The target is an antitoxin Xre/MbcA/ParS toxin-binding domain-containing protein from Pseudoalteromonas, possibly just one domain of it. Its binding site is mostly helical, with hydrophobic side chains bordered by charged residues and loops.

Target sequence: MSVIRNRVVISSFFLNAITEDMVTWKSYPLKEVNYVLNVGVKAEVLQEFANLVKWDLSFIAKVVGVTKQSLIKNKNQRLNKLASEQVIEIAKLIDFGTDYFGSIDNFNDWLGVSHIRLNGQPPRAFIDTIRGRELIKELINGLKYGFCS

The starting design is a 75-residue minibinder that meets this site with helices 1 and 3.

Starting sequence: DARRSRAVRELARLSTELLLRVYRDDPEYRADLEELRREFEDIPVDDWREFAERFFERLGEVKERRRARKAAEAR

In silico complex, binder last:
Amino acid sequence: MSVIRNRVVISSFFLNAITEDMVTWKSYPLKEVNYVLNVGVKAEVLQEFANLVKWDLSFIAKVVGVTKQSLIKNKNQRLNKLASEQVIEIAKLIDFGTDYFGSIDNFNDWLGVSHIRLNGQPPRAFIDTIRGRELIKELINGLKYGFCS
Amino acid sequence: DARRSRAVRELARLSTELLLRVYRDDPEYRADLEELRREFEDIPVDDWREFAERFFERLGEVKERRRARKAAEAR
Repeated sequence: MSVIRNRVVISSFFLNAITEDMVTWKSYPLKEVNYVLNVGVKAEVLQEFANLVKWDLSFIAKVVGVTKQSLIKNKNQRLNKLASEQVIEIAKLIDFGTDYFGSIDNFNDWLGVSHIRLNGQPPRAFIDTIRGRELIKELINGLKYGFCS
Repeated sequence: DARRSRAVRELARLSTELLLRVYRDDPEYRADLEELRREFEDIPVDDWREFAERFFERLGEVKERRRARKAAEAR
């Protein structure tokens, strides 16, 4: 339980803010699922989030599977469940990476550096897929625990 | 750990800033969020876990106050 609790705390800052007041660091996983299925992330929240983490709005829109125009046109709209799920996972990843690298700037810098295990591509190139984000987390965990193959 | 302490402070500040940018039309909530930000701006981070737990406890209280105000207004 301490491992699960530690991961929730580490990945909860943006999760808490991006889901407004409906999913917290103490929430059961069911509340997160219910938010995705029945509420959805507000487009305005995604736009402000992109600004704060210093990502192009076009890039974050592509990653979560919506158009930039739709975000701008209808800032009060709620994103569909697929897009909302992607936003939540990106928010958790940024919490996780910032925690390890010490700042958002350091994490963003690392995302842009070519990596041998990614065929010379930067981690940012893989961030728009579920498998790619898992690889990013595995790379960070390798750094965190000193693992080298 | 000084790196994690800096990261936790940055994440707390930025996640609070996100709420401030979203809730532009809720002056009472904004006032509570600004006070929360000031409260944690100057606190030393001696133990990052304790800092994070206290931050989330205080944020939960602020969110609960907002929910209570909105429920009272709906009556």

All structures and outcomes here are computed, and none is measured. Mutations are always in the binder, and each variant is made from and compared with the template, the best design so far.

Is the L11I+W48Y+K63P variant a weaker or stronger partner for the target?

Result: Much weaker, by prediction, and it cannot be placed reliably on the target. In the template, L11 of helix 1 nestles against target F13, F14, D95 and T98. In helix 3, W48 touches target I10, and K63 hydrogen-bonds to the backbone of target N16 and E20. Proline cannot make those bonds and may distort the helix, though any of the mutations could contribute.

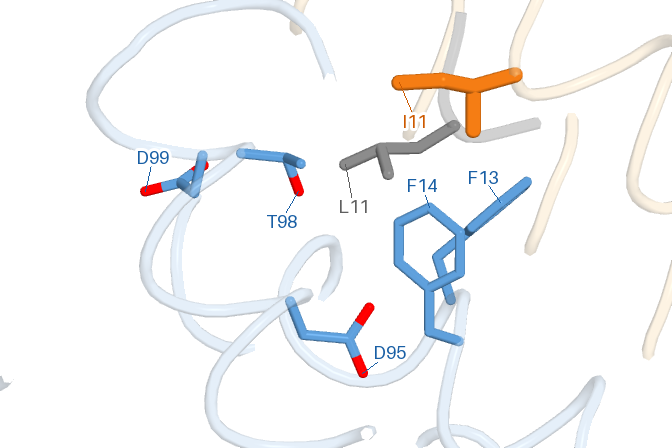
L11I beside target F13, F14, D95 and T98, with the old side chain gray, the new one orange and target residues blue. In every panel, a dashed line is a polar contact in that particular model; the text counts only contacts that most of the models share.

What's the binding verdict on A7K+E17K+R24K?

Result: Very unfavorable, with much weaker predicted binding and no dependable pose. In the template's helix 1, A7 lies against target D99 and G102, and E17 against target L52. Loop residue R24 forms salt bridges with target E44 and E48. Lysine may be too long for position 7, but this is not tested separately.

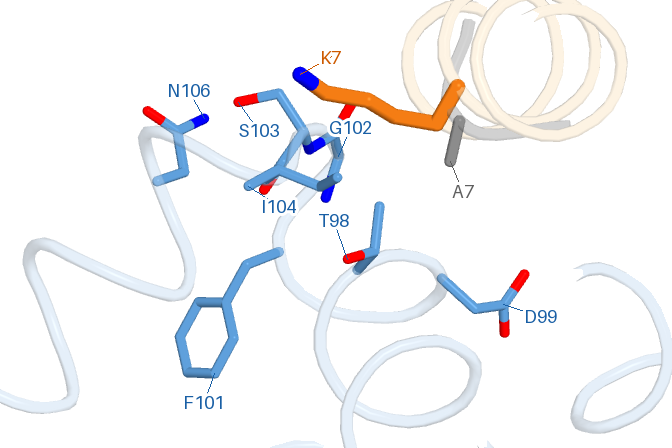
A7K near target T98, D99 and G102, with the variant laid onto the earlier design's pose.

Say what E10Q+R49D does to the interaction with the target.

Result: It tightens the modelled interaction, and the variant becomes the template. In helix 1, Q10 keeps glutamate's contact with target S103 and its hydrogen bond to the target I104 backbone, and now also rests against I104. A neutral amide may suit that hydrophobic neighbor better. In helix 3, R49 only grazes target N6, and D49 has no lasting contact here. Neither mutation can be credited alone.

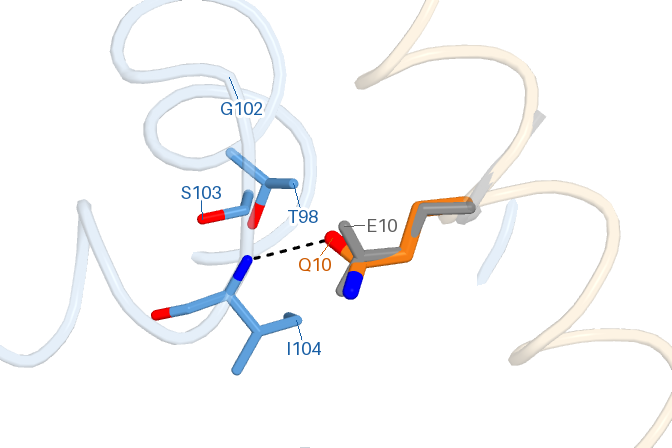
E10Q beside target S103 and I104.

Does Y23H+F51Y+F56L disrupt the binder's association with the target?

Result: No, predicted association is promoted, and all three mutations carry forward. Loop residue 23 still touches target E20, and position 51 in helix 3 stays off the interface. Nearby, L56 keeps phenylalanine's hydrophobic cover of target S12, F13 and W25, trading target N16 for V9. Binder E53 and E57 gain salt bridges to target R5 and K26, respectively, which may contribute.

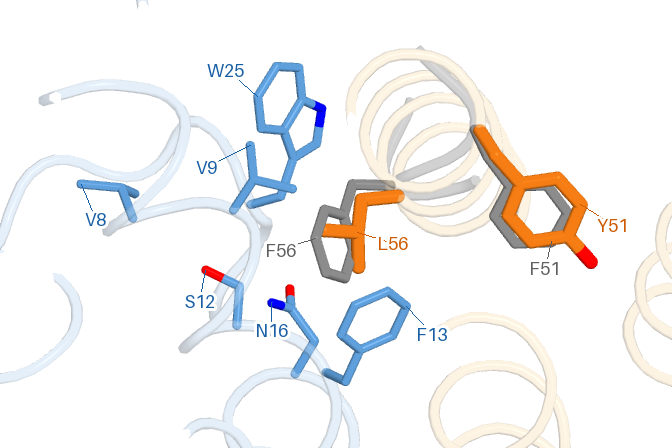
F56L and F51Y, with target V9, S12, F13, N16 and W25.

For binding to the target, is the A7G+A12S+L56F variant an upgrade or a downgrade?

Result: Neither; it is a sideways move in the model, so the template stays. G7 exchanges alanine's side-chain contacts for a backbone hydrogen bond with target G102. S12, in helix 1, touches target F13 as alanine does, and F56 swaps target V9 back for N16. The tie suggests that leucine at 56 may not explain the previous gain by itself.

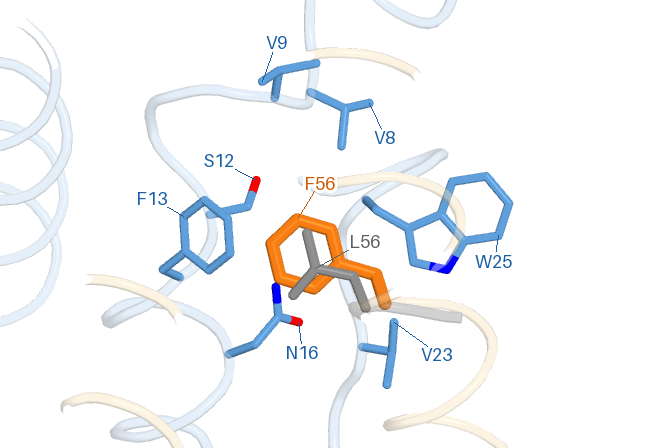
L56F among target V9, S12, F13, N16 and W25.

Claim: the A7Y+L59Y+K63H variant is a better binder than the template. Agree or disagree?

Result: Disagree; it is predicted to bind far worse. Y7 reaches target I10 and hydrogen-bonds to target D95, but leaves G102. In helix 3, Y59 bonds to the backbone of target N16, which leucine only brushes. The shorter H63 loses lysine's bonds to the backbone of target N16, E20 and V23. That loss, or crowding at position 7, probably outweighs the new bonds.

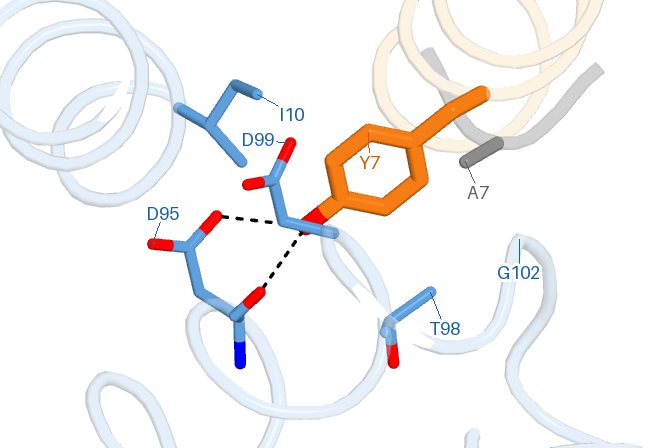
A7Y near target I10, D95, T98, D99 and G102.

Is the R3Q+Q10F variant a weaker or stronger partner for the target?

Result: Weaker, the prediction says. R3, early in helix 1, hydrogen-bonds to the backbone of target Y100 and lies along F101 and G102, whereas Q3 just skims G102. F10 adds contact with target T98, but its ring cannot replace glutamine's bond to the target I104 backbone. Losing these polar links is a plausible cause.

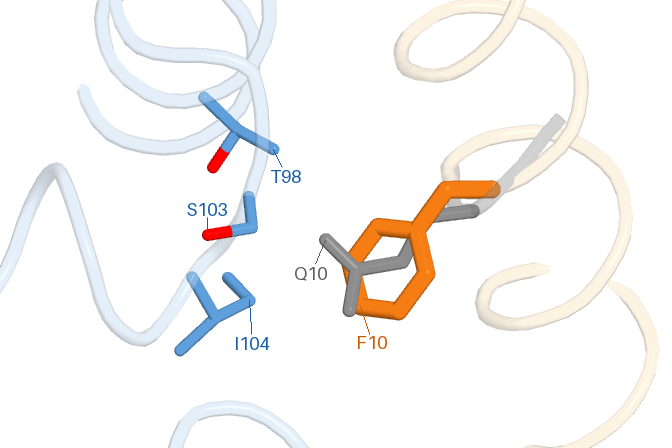
Q10F beside target T98, S103 and I104.

What's the binding verdict on S15A+L56F+R67L?

Result: Indifferent, with no real change in predicted binding. In helix 1, A15 keeps target F13 but loses serine's contact with F14. F56 still covers target S12, F13 and W25, and L67 in helix 3 touches target D21 as arginine does. The salt bridges from binder E53 and E57 disappear, so they seem dispensable here.

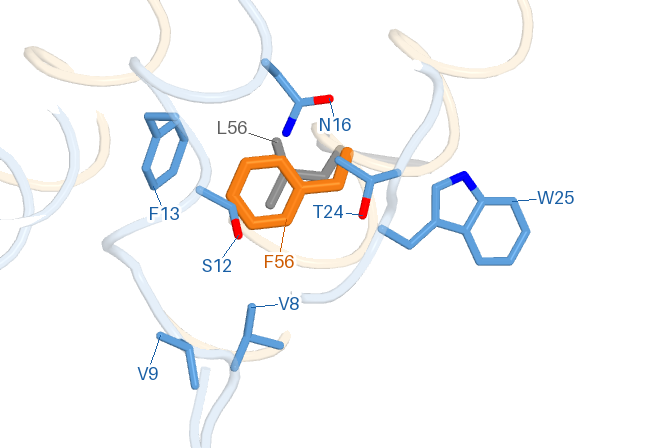
L56F beside target S12, F13 and W25.

Say what R3Y+R4K does to the interaction with the target.

Result: Nothing notable; the computed interaction holds. Y3 retains only target G102. Next to it, K4 gives up arginine's salt bridge to target D99 and hydrogen bond to target N6. Since the bond to target Y100 also goes without penalty, position 10 becomes the likelier cause of the R3Q+Q10F decline.

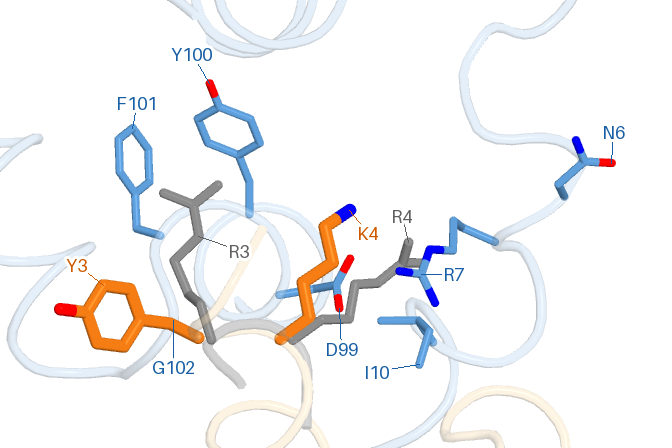
R3Y and R4K near target N6, D99, Y100, F101 and G102.

Does E17D+R24Q disrupt the binder's association with the target?

Result: No, predicted association is essentially unaffected. The shorter D17 still reaches target L52, while neutral Q24 drops the salt bridges to target E44 and E48. It also removes a positive charge near target K75, which may offset that loss.

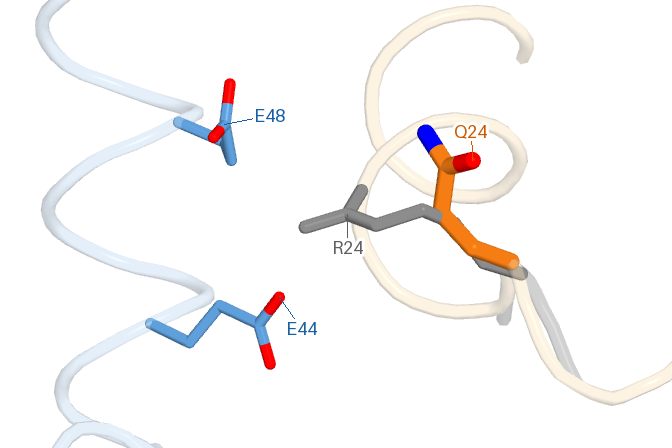
R24Q near target E44 and E48.

For binding to the target, is the R4M+D49V+E57A variant an upgrade or a downgrade?

Result: Neither, as modelled. M4 and A57 cannot keep the salt bridges to target D99 and K26. D49 hydrogen-bonds to target N6 in the current template, whereas V49 only grazes N6 and V9. These polar pairs may add little because water competes for them.

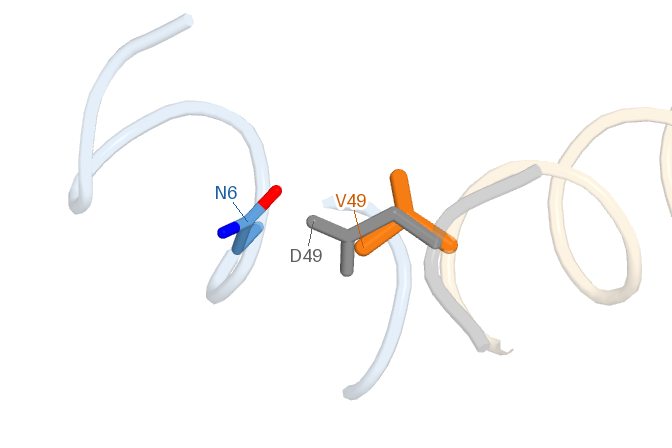
D49V beside target N6.

Claim: the W48P+R75Q variant is a better binder than the template. Agree or disagree?

Result: Agree, it is predicted to bind better and becomes the template. W48 by now only brushes target N6, and neither P48 nor residue 75, at the binder's tail, holds a target contact. Elsewhere, binder A7 gains a backbone bond with target G102, and binder R66 meets target D21. Proline may suit the start of helix 3, but the mutated residues' contacts do not explain the gain.

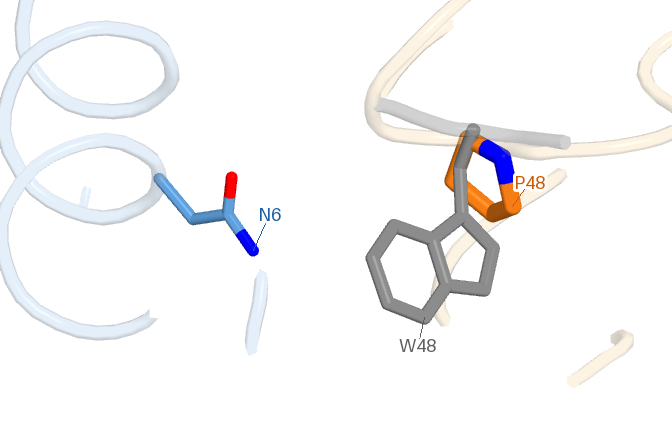
W48P near target N6.

Is the L11W+A52W+E53M variant a weaker or stronger partner for the target?

Result: Far weaker, it appears from the model, which finds no trustworthy pose. In the template, L11 and helix 3's A52 both touch target F13, while E53 pairs with target R5 and lies against V9 and W25. Tryptophans at 11 and 52 probably overfill the space around F13, though the mutations are not tested singly.

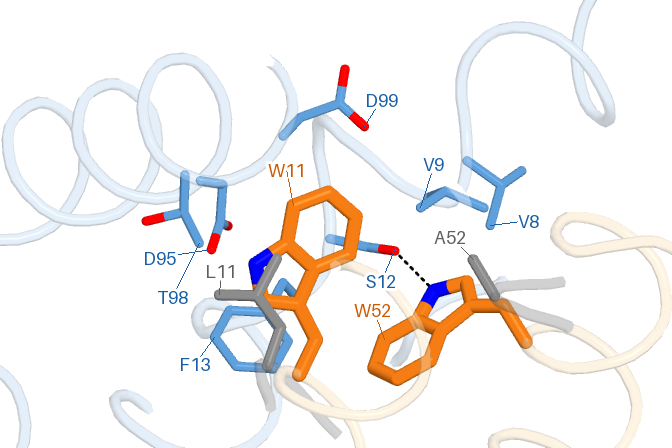
L11W and A52W, with target V9, F13, D95 and T98.

What's the binding verdict on R6Q+E17V+A52S?

Result: Indifferent; predicted binding is about level. In helix 1, Q6 hydrogen-bonds to the backbone of target G102, which arginine only skims. V17 keeps target L52, and S52 keeps target F13. Position 17 apparently needs no charge, and serine seems small enough for position 52.

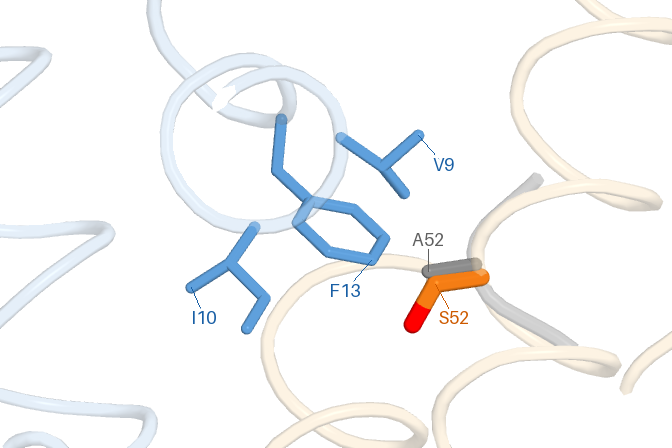
A52S near target V9, I10 and F13.

Say what A12I+L19Y does to the interaction with the target.

Result: It loosens the predicted interaction. I12 still touches target F13. Further along helix 1, Y19 keeps target A17, leaves E20, reaches N16 and hydrogen-bonds to D21. However, binder A7 loses target T98, and binder V22 loses target E44 and E48, suggesting that the added bulk shifts the helix.

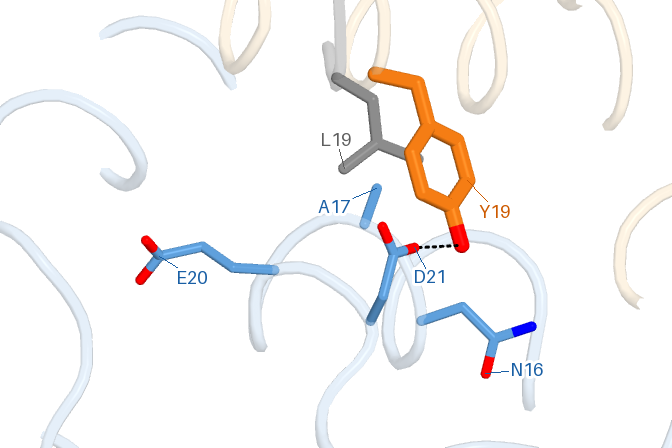
L19Y among target N16, A17, E20 and D21.

Does A12S+R67L disrupt the binder's association with the target?

Result: No, modelled association hardly changes. Like alanine, the small S12 fits against target F13. L67 keeps arginine's contact with target D21, and binder K70 gains a salt bridge to D21, so a charge at 67 seems unnecessary.

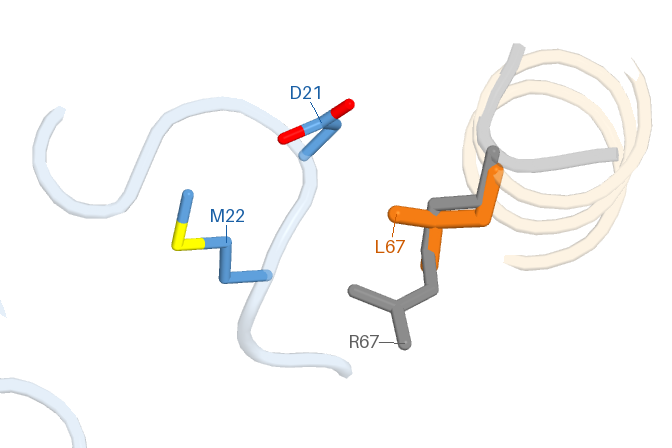
R67L near target D21 and M22.

For binding to the target, is the R21N+R67N variant an upgrade or a downgrade?

Result: Neither; the predictions are about even. In helix 1, N21 replaces arginine's salt bridge to target E48 with a hydrogen bond and no longer reaches target N51 or L52. N67 makes only glancing contact with target D21. Shorter, neutral side chains apparently suffice at both positions.

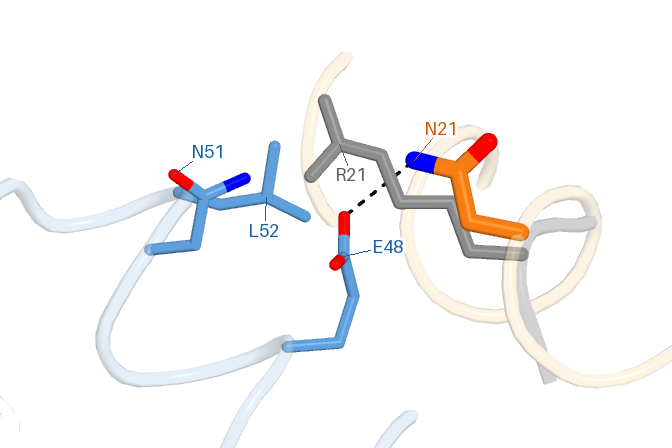
R21N near target E48, N51 and L52.

Claim: the E17D+L19V+L56V variant is a better binder than the template. Agree or disagree?

Result: Disagree; predicted binding is about equal. D17 keeps target L52, V19 retains only target A17, and V56 retains only target S12. Binder K63 finds new backbone partners in target T19 and M22. This may compensate, but the contacts do not fully explain why so much hydrophobic cover can go.

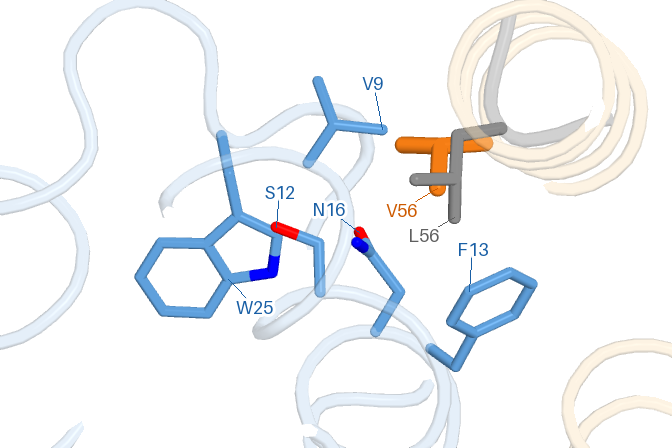
L56V near target V9, S12, F13, N16 and W25.

The best design overall carries E10Q+Y23H+W48P+R49D+F51Y+F56L+R75Q. It has a confidently modelled interface and is predicted to bind far better than the start.

Final sequence: DARRSRAVRQLARLSTELLLRVHRDDPEYRADLEELRREFEDIPVDDPDEYAERFLERLGEVKERRRARKAAEAQ

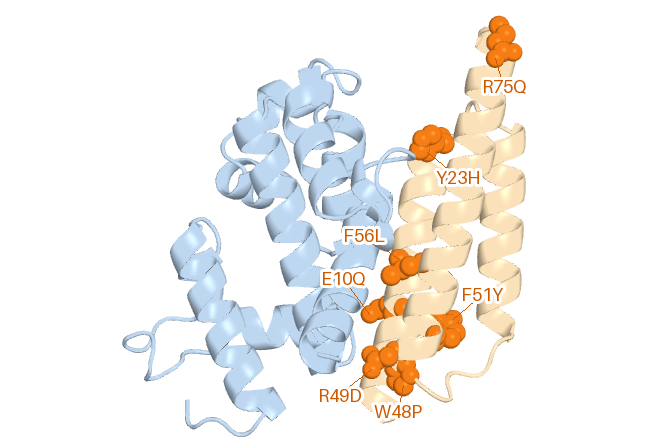
The whole final complex, with the target pale blue, the binder pale orange and side chains that differ from the start as orange spheres.

The predictions favor a hydrophobic binder face over target F13, F14, A17, V45, F49, L52 and I104. Binder L11, L14, L18, V22 and F55 supply it, although only L11 is varied. Small side chains suit binder positions 7, 12, 15 and 52, while position 56 accepts leucine, phenylalanine or valine. Hydrogen bonds to the target backbone from binder Q10 and K63 look worth keeping, whereas several surrounding salt bridges appear optional.

The predictions disfavor replacing binder L11 or K63, adding bulk at 7, 12, 19 or 52, and putting phenylalanine at 10. Each warning is an inference, because every variant combines several mutations.